The target is the response regulator protein VraR from Virgibacillus.

Target sequence: MINVMLVDDQQLFIDGVKALLNNEEDLQVVATATNGKNGILRFIEHLPDLVLVDIHMPHTDVIKLIVEIKENHPNTKIFVLTTFNR

Starting minibinder: SLEQRLEFIDAAKDSIRELARNPDIEFGVLVSEPDEDGNGSMLVLVGNATTEEEVEASLDRGYAYVESQ

All structures here are computer models, and the effects on binding are predicted from them, not measured.

## Mutant 1: G40R

Binder Gly40, in the second strand, has no stable contact with the target. With arginine there, the design ranks far better and becomes the incumbent.

Arg40 lies against target Phe84 and forms a backbone hydrogen bond with it. The pose shifts, bringing binder Phe8 onto target Leu81, while binder Asp37 and Asn39 hydrogen-bond to target Asn85. Glycine is a poor strand former, so replacing it probably helps this strand pair with the target's.

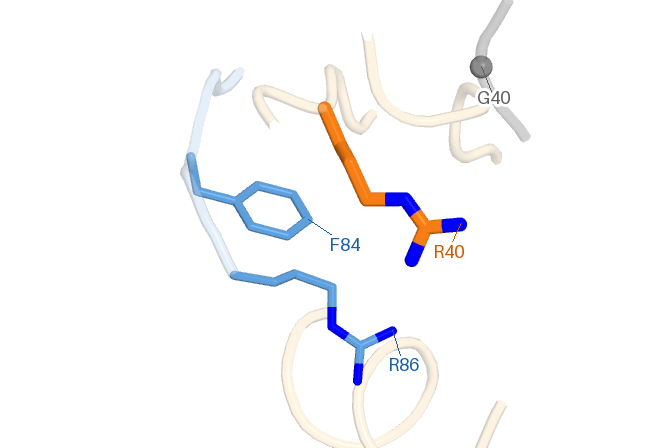
G40R beside target Phe84 and Arg86, with the old residue in gray, the new one in orange and the target's residues in blue. These views use one predicted model apiece and draw its polar contacts as dashes; the text follows the consensus of the predictions, so the two can differ.

## Mutant 2: M42V+L45F+V46L

Binder Met42 touches target Thr82 and Phe84, Leu45 rests on target Lys77 and Phe79, and loop residue Val46 bonds backbone to backbone with target Ile78. The modelled interface improves, and all three swaps are carried forward.

Val42 holds on to Thr82, Phe45 keeps the same partners, and Leu46 adds packing against target Ile66, Ile78 and Val80. Leucine's longer reach into that hydrophobic patch is a plausible cause, though no swap is tested alone.

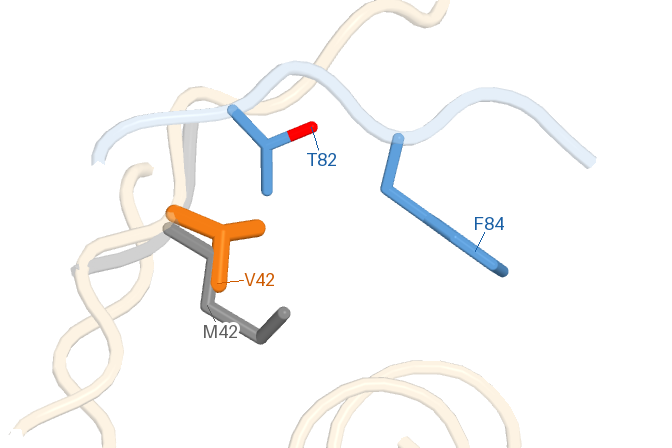
M42V with target Thr82 and Phe84.

## Mutant 3: L2E+D37E+V55K

Binder Leu2, in the first helix, covers target Leu12 and Phe13. Loop residue Asp37 bonds to target Asn85, and Val55, in the second helix, meets target Ile66. This mutant is predicted to bind far worse.

Glu37 retains its bond, but Glu2 now contacts target Gln10 and Lys55 target Lys70. Both new charges leave hydrophobic partners behind, which likely explains the drop.

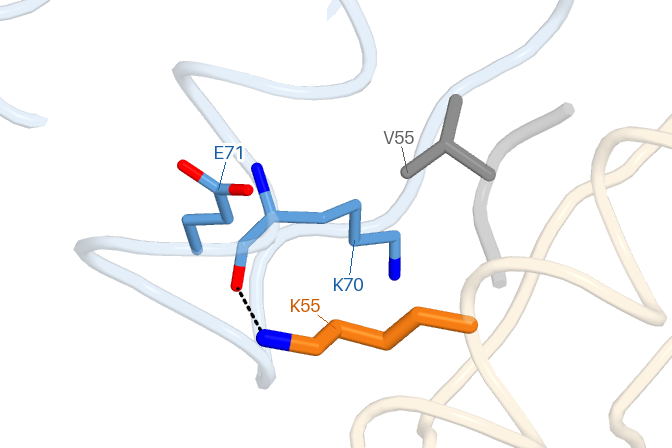
V55K near target Lys70 and Glu71.

## Mutant 4: D10G+L43M+V66L

Binder Asp10 touches target Leu20, Leu43 sits among target Leu52, Phe79 and Leu81, and Val66 meets target Phe84. The ranking hardly moves, so the incumbent stays.

Gly10 only grazes Leu20, Met43 keeps Phe79 and Leu81, and Leu66 still reaches Phe84. The hydrophobic replacements seem to preserve enough packing.

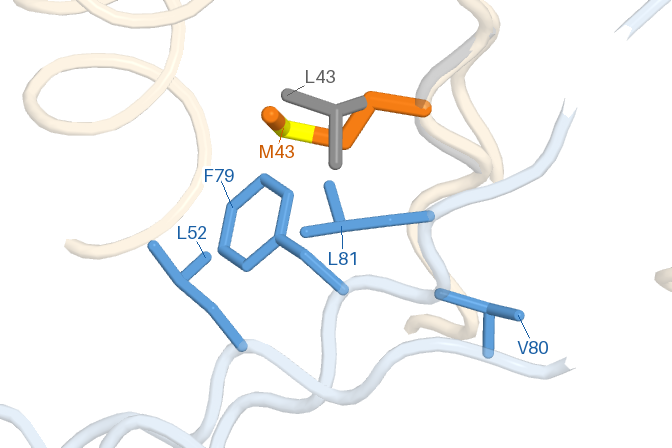
L43M among target Leu52, Phe79, Val80 and Leu81.

## Mutant 5: L2V+L46V+E52N

Binder Leu2 contacts target Leu12 and Phe13, Leu46 fills the target's Ile66, Ile78 and Val80 patch, and Glu52 skims target Ile63 and Val67. The modelled interface deteriorates sharply.

In a shifted pose, Val2 keeps its partners and Asn52 meets Ile63, but Val46 loses both its packing and its backbone bond. Shortening residue 46 is the leading suspect, since it undoes part of mutant 2.

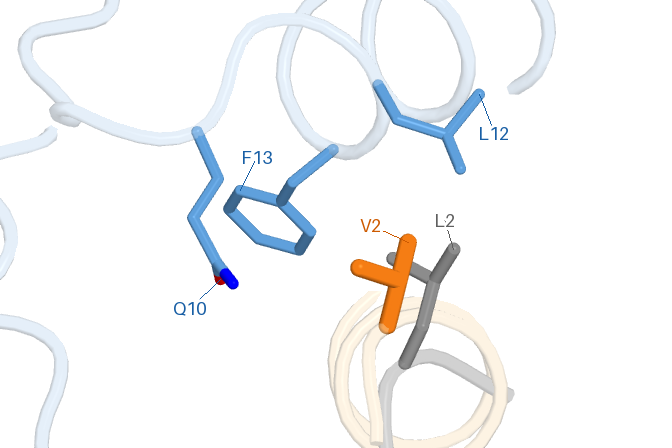
L2V with target Gln10, Leu12 and Phe13.

## Mutant 6: R5Q+N39S+L59R

Binder Arg5 forms salt bridges with target Asp8 and Asp54 and also contacts Gln10 and Phe13. Asn39 engages target Thr83 and Asn85, and Leu59 touches target Ile63 and Val80. The combination ranks worse.

Gln5 retains only Phe13, Ser39 loses the hydrogen bond to Asn85, and Arg59 moves to target Ile55. Lost polar bonds or a charge at a hydrophobic site could each be responsible.

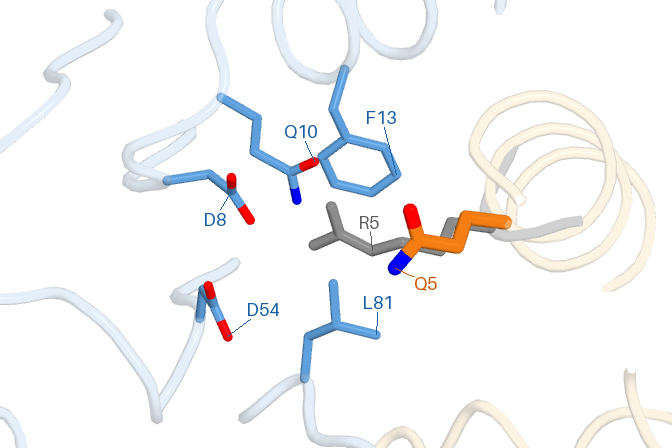
R5Q with target Asp8, Gln10, Phe13 and Asp54.

## Mutant 7: R5A+D10E+R17F

Binder Arg5 pairs with target Asp8 and Asp54, Asp10 touches target Leu20, and Arg17 pairs with target Glu24 and Asp26. Predicted binding is essentially unchanged.

The salt bridges of both arginines disappear. Ala5 still touches target Phe13, Glu10 stays on Leu20, and Phe17 lies against target Ile2, Asp26 and Leu27. Either the new packing compensates or those bridges matter little, which would point to the other swaps in mutant 6.

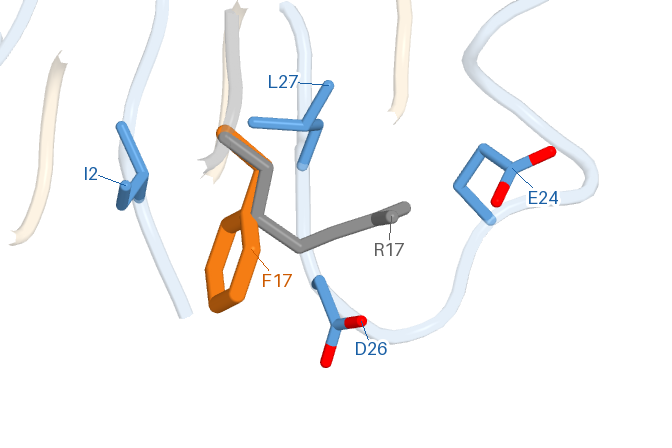
R17F with target Ile2, Glu24, Asp26 and Leu27.

## Mutant 8: D37E+V44A+V66T

Binder Asp37 bonds to target Asn85, strand residue Val44 pairs with the backbone of target Val80, and Val66 rests on target Phe84. The result ranks far below the incumbent.

The pose changes, and although Thr66 keeps Phe84, neither Glu37 nor Ala44 holds a steady contact. Alanine favors strands less than valine does, so it may loosen the pairing. D37E, also present in mutant 3, could contribute too.

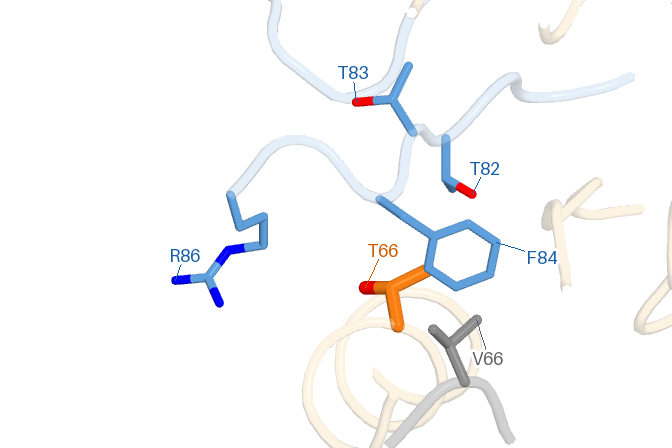
V66T near target Thr82, Thr83, Phe84 and Arg86.

## Mutant 9: D10I+N39L+V44W

In the incumbent, Asp10 touches target Leu20, Asn39 hydrogen-bonds to target Asn85, and Val44 pairs with target Val80. Predicted binding falls steeply.

Ile10 remains on Leu20, but Leu39 and Trp44 both disengage, and binder Asp37 loses its bond to Asn85. Leucine lacks asparagine's hydrogen-bonding amide, and tryptophan may be too bulky for the paired strands.

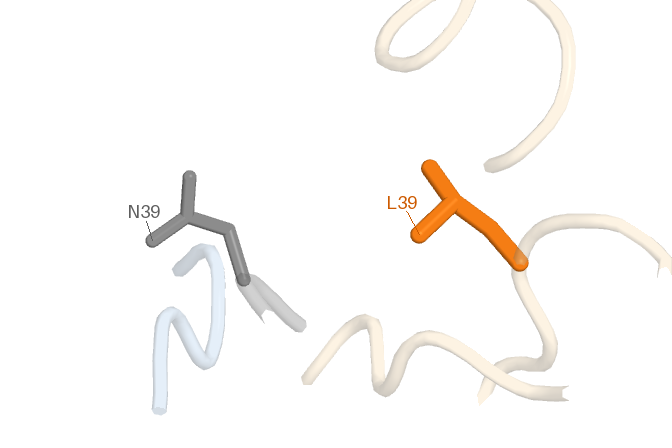
N39L, with no target residue near enough to draw.

## Mutant 10: T50W+Y63Q+E67Q

Binder loop residue Thr50 touches target Lys70. In the second helix, Tyr63 packs against and hydrogen-bonds to target Thr82, while Glu67 meets target Phe84. Here the modelled interface deteriorates.

Trp50 adds target Glu71 and Gln67 keeps Phe84, but Gln63 makes no lasting contact. Losing tyrosine's ring and hydroxyl is the simplest explanation.

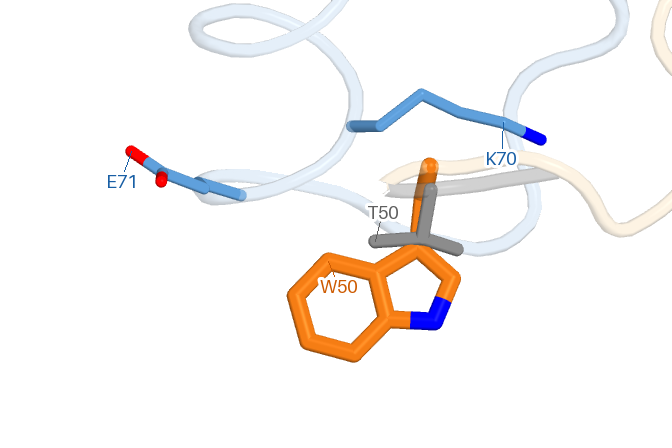
T50W beside target Lys70 and Glu71.

## Mutant 11: R40K

Binder Arg40 now holds target Phe84 through the backbone alone. Lysine ranks about the same, and arginine is retained.

Lys40 makes the same bond, suggesting that the gain in mutant 1 does not depend on arginine's particular head group.

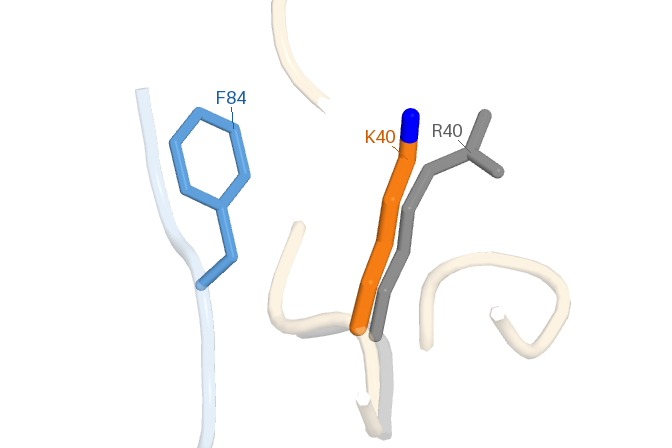
R40K next to target Phe84.

## Mutant 12: S41L+V55I+V66A

Binder Ser41, in the second strand, grazes target Thr82, while Val55 touches target Ile66 and Val66 target Phe84. This mutant is predicted to bind better and takes over as the incumbent.

Ile55 spans target Ile63, Ile66 and Val67, and binder Glu52 also settles against Ile63. Leu41 only skims target Thr82 and Thr83, and Ala66 keeps Phe84. Fuller coverage of the hydrophobic target helix may help, but the gain belongs to the three swaps together.

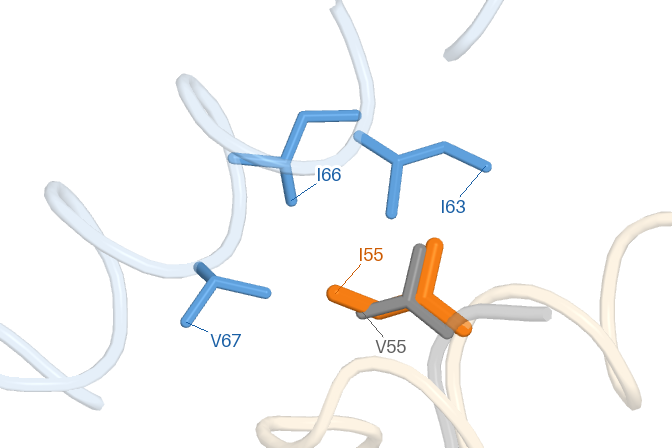
V55I against target Ile63, Ile66 and Val67.

## Mutant 13: V29A+N48E+I55V

Binder Val29, in the first strand, has no stable target partner, loop residue Asn48 brushes target Lys70, and Ile55 covers target Ile63, Ile66 and Val67. The ranking holds level, leaving the incumbent in place.

Ala29 and Glu48 add nothing, and Val55 gives up only Val67. Valine thus appears adequate, which cautions against crediting isoleucine alone for mutant 12.

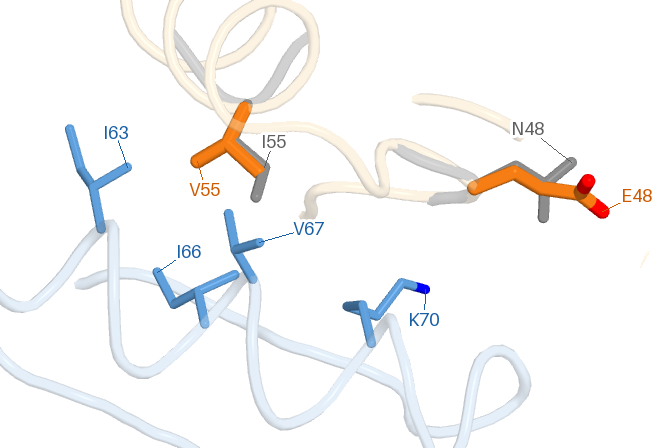
I55V and N48E with target Ile63, Ile66, Val67 and Lys70.

## Mutant 14: N48D

Binder Asn48 makes only glancing contact with target Lys70. The swap leaves predicted binding about where it was and is not kept.

Asp48 is just as peripheral and forms no salt bridge. A nearby opposite charge apparently offers little without close contact.

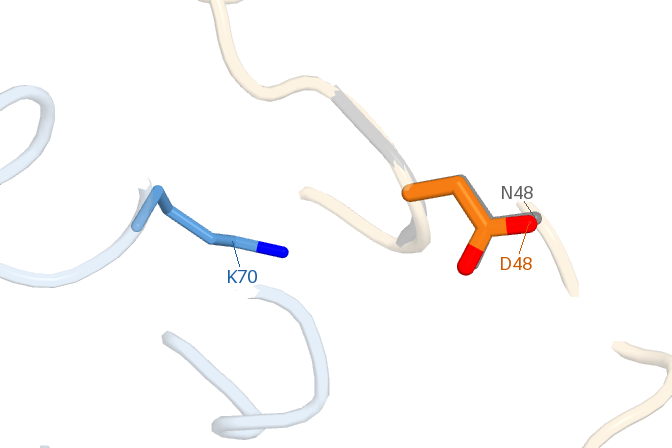
N48D near target Lys70.

## Mutant 15: I9T+F45Y+L46F

Binder Ile9 sits on target Phe13 and Val17, Phe45 on target Lys77 and Phe79, and Leu46 on target Ile66, Ile78 and Val80. Together the swaps rank worse.

Tyr45 and Phe46 keep the same partners, whereas Thr9 loses Phe13. A smaller, polar residue on this hydrophobic face is a likely cost, although a poorer fit of the larger aromatics is also possible.

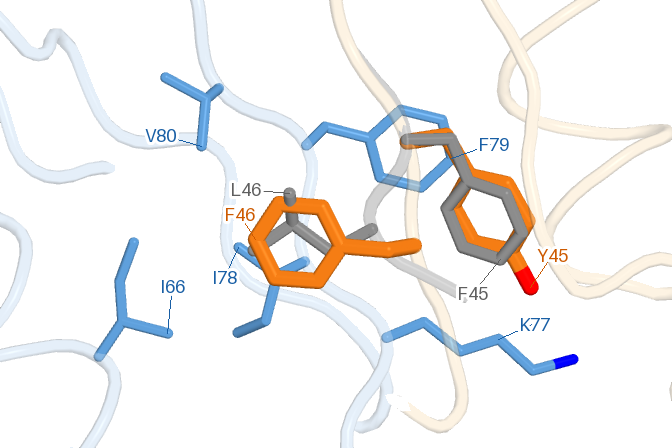
L46F and F45Y with target Ile66, Lys77, Ile78, Phe79 and Val80.

## Mutant 16: R17V+V44F+E67F

Binder Arg17 forms salt bridges with target Glu24 and Asp26, Val44 pairs with target Val80, and Glu67 touches target Phe84. The prediction is for weaker binding.

Val17 touches target Asp26 and Leu27 without the bridges, and Phe67 adds target Arg86. Phe44 keeps its backbone bond and leans on target Val80 and Thr82, while binder Val42 loses its packing on Thr82. The ring may crowd its neighbor, or valine may replace Arg17 less well than phenylalanine does.

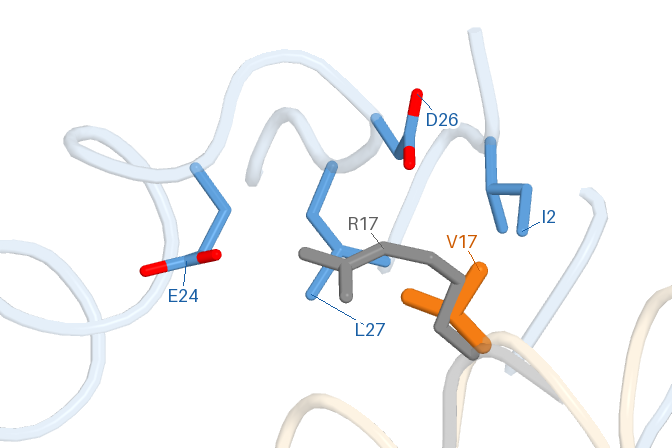
R17V with target Ile2, Glu24, Asp26 and Leu27.

## Mutant 17: L46M

Binder Leu46 nestles against target Ile66, Ile78 and Val80. With methionine the modelled interface is about as good, and the incumbent stands.

Met46 keeps the backbone bond to Ile78 but packs only against Val80. A flexible hydrophobic side chain that reaches the patch seems sufficient.

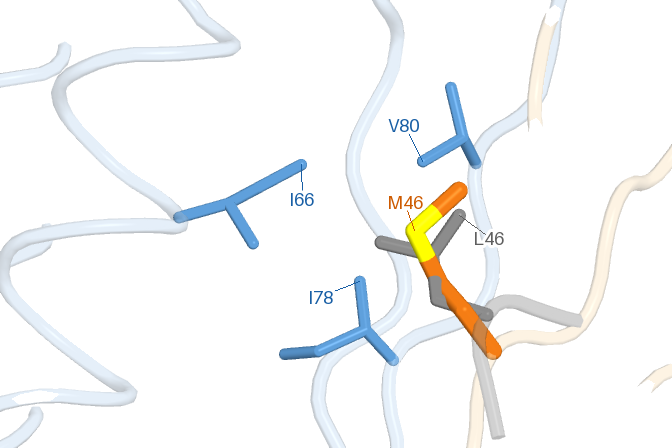
L46M with target Ile66, Ile78 and Val80.

## Mutant 18: L19N+R40I+A66V

Binder Leu19, in the first helix, rests on target Phe79, while Arg40 bonds to target Phe84 and Ala66 packs against it. This mutant ranks worse.

All of these contacts survive, and binder Asn39 shifts its packing from target Asn85 to Thr83, so the contacts offer no clear explanation. Polar Asn19 may simply suit Phe79 less well than leucine does.

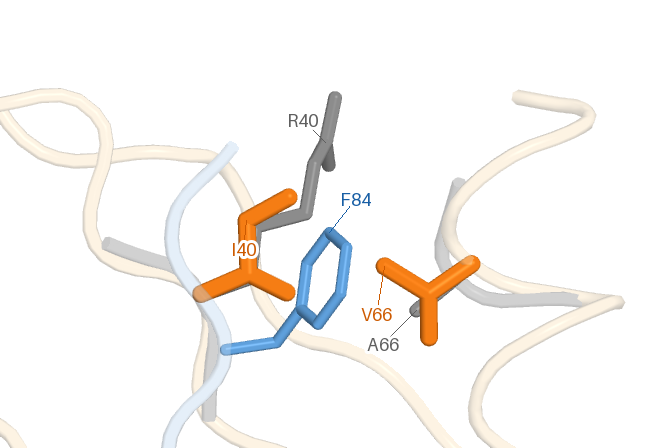
R40I and A66V around target Phe84.

## What the predictions favor

The best design is mutant 12, which carries G40R+S41L+M42V+L45F+V46L+V55I+V66A. It ranks far better than the start, and its interface is predicted with confidence.

Final sequence: SLEQRLEFIDAAKDSIRELARNPDIEFGVLVSEPDEDGNRLVLVFLGNATTEEEIEASLDRGYAYAESQ

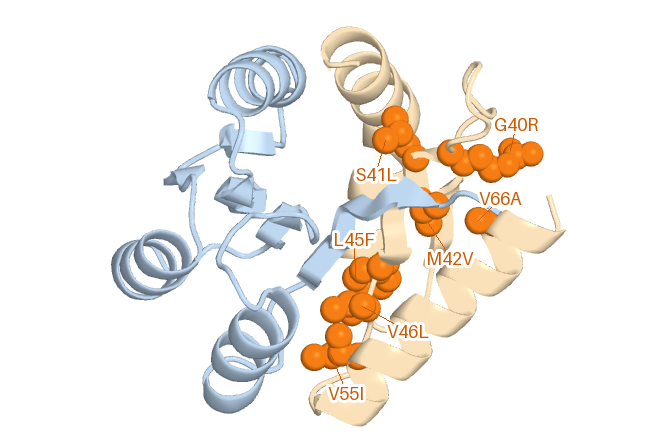
The final complex, with the target in pale blue, the binder in pale orange and the side chains that differ from the start as orange spheres.

The predictions favor a binder that pairs with the target's strand from Ile78 to Phe84, using the backbone of binder residues 40, 42, 44 and 46. Arginine or lysine suits position 40, valine suits 42 and 44, and leucine or methionine suits 46. Hydrophobic residues at binder 43 and 45 cover target Phe79.

The binder's helices supply flanking hydrophobic contacts. Its Leu2, Leu6 and Ile9 cover the target helix around Phe13 and Val17, its Leu19 meets target Phe79, and isoleucine or valine at 55 covers target Ile63 and Ile66. The polar contacts that look most worth keeping join binder Asp37 and Asn39 to target Asn85, and binder Tyr63 to target Thr82. Binder positions 10 and 48 appear tolerant, and the salt bridges at 5 and 17 can be given up in at least one combination.

The warnings come from combined swaps, so they are less certain individually. The models disfavor charges at binder 2, 55 and 59, polar residues at 9 and 19, alanine or large aromatics at 44, a return to valine at 46, and the loss of Asn39 or Tyr63.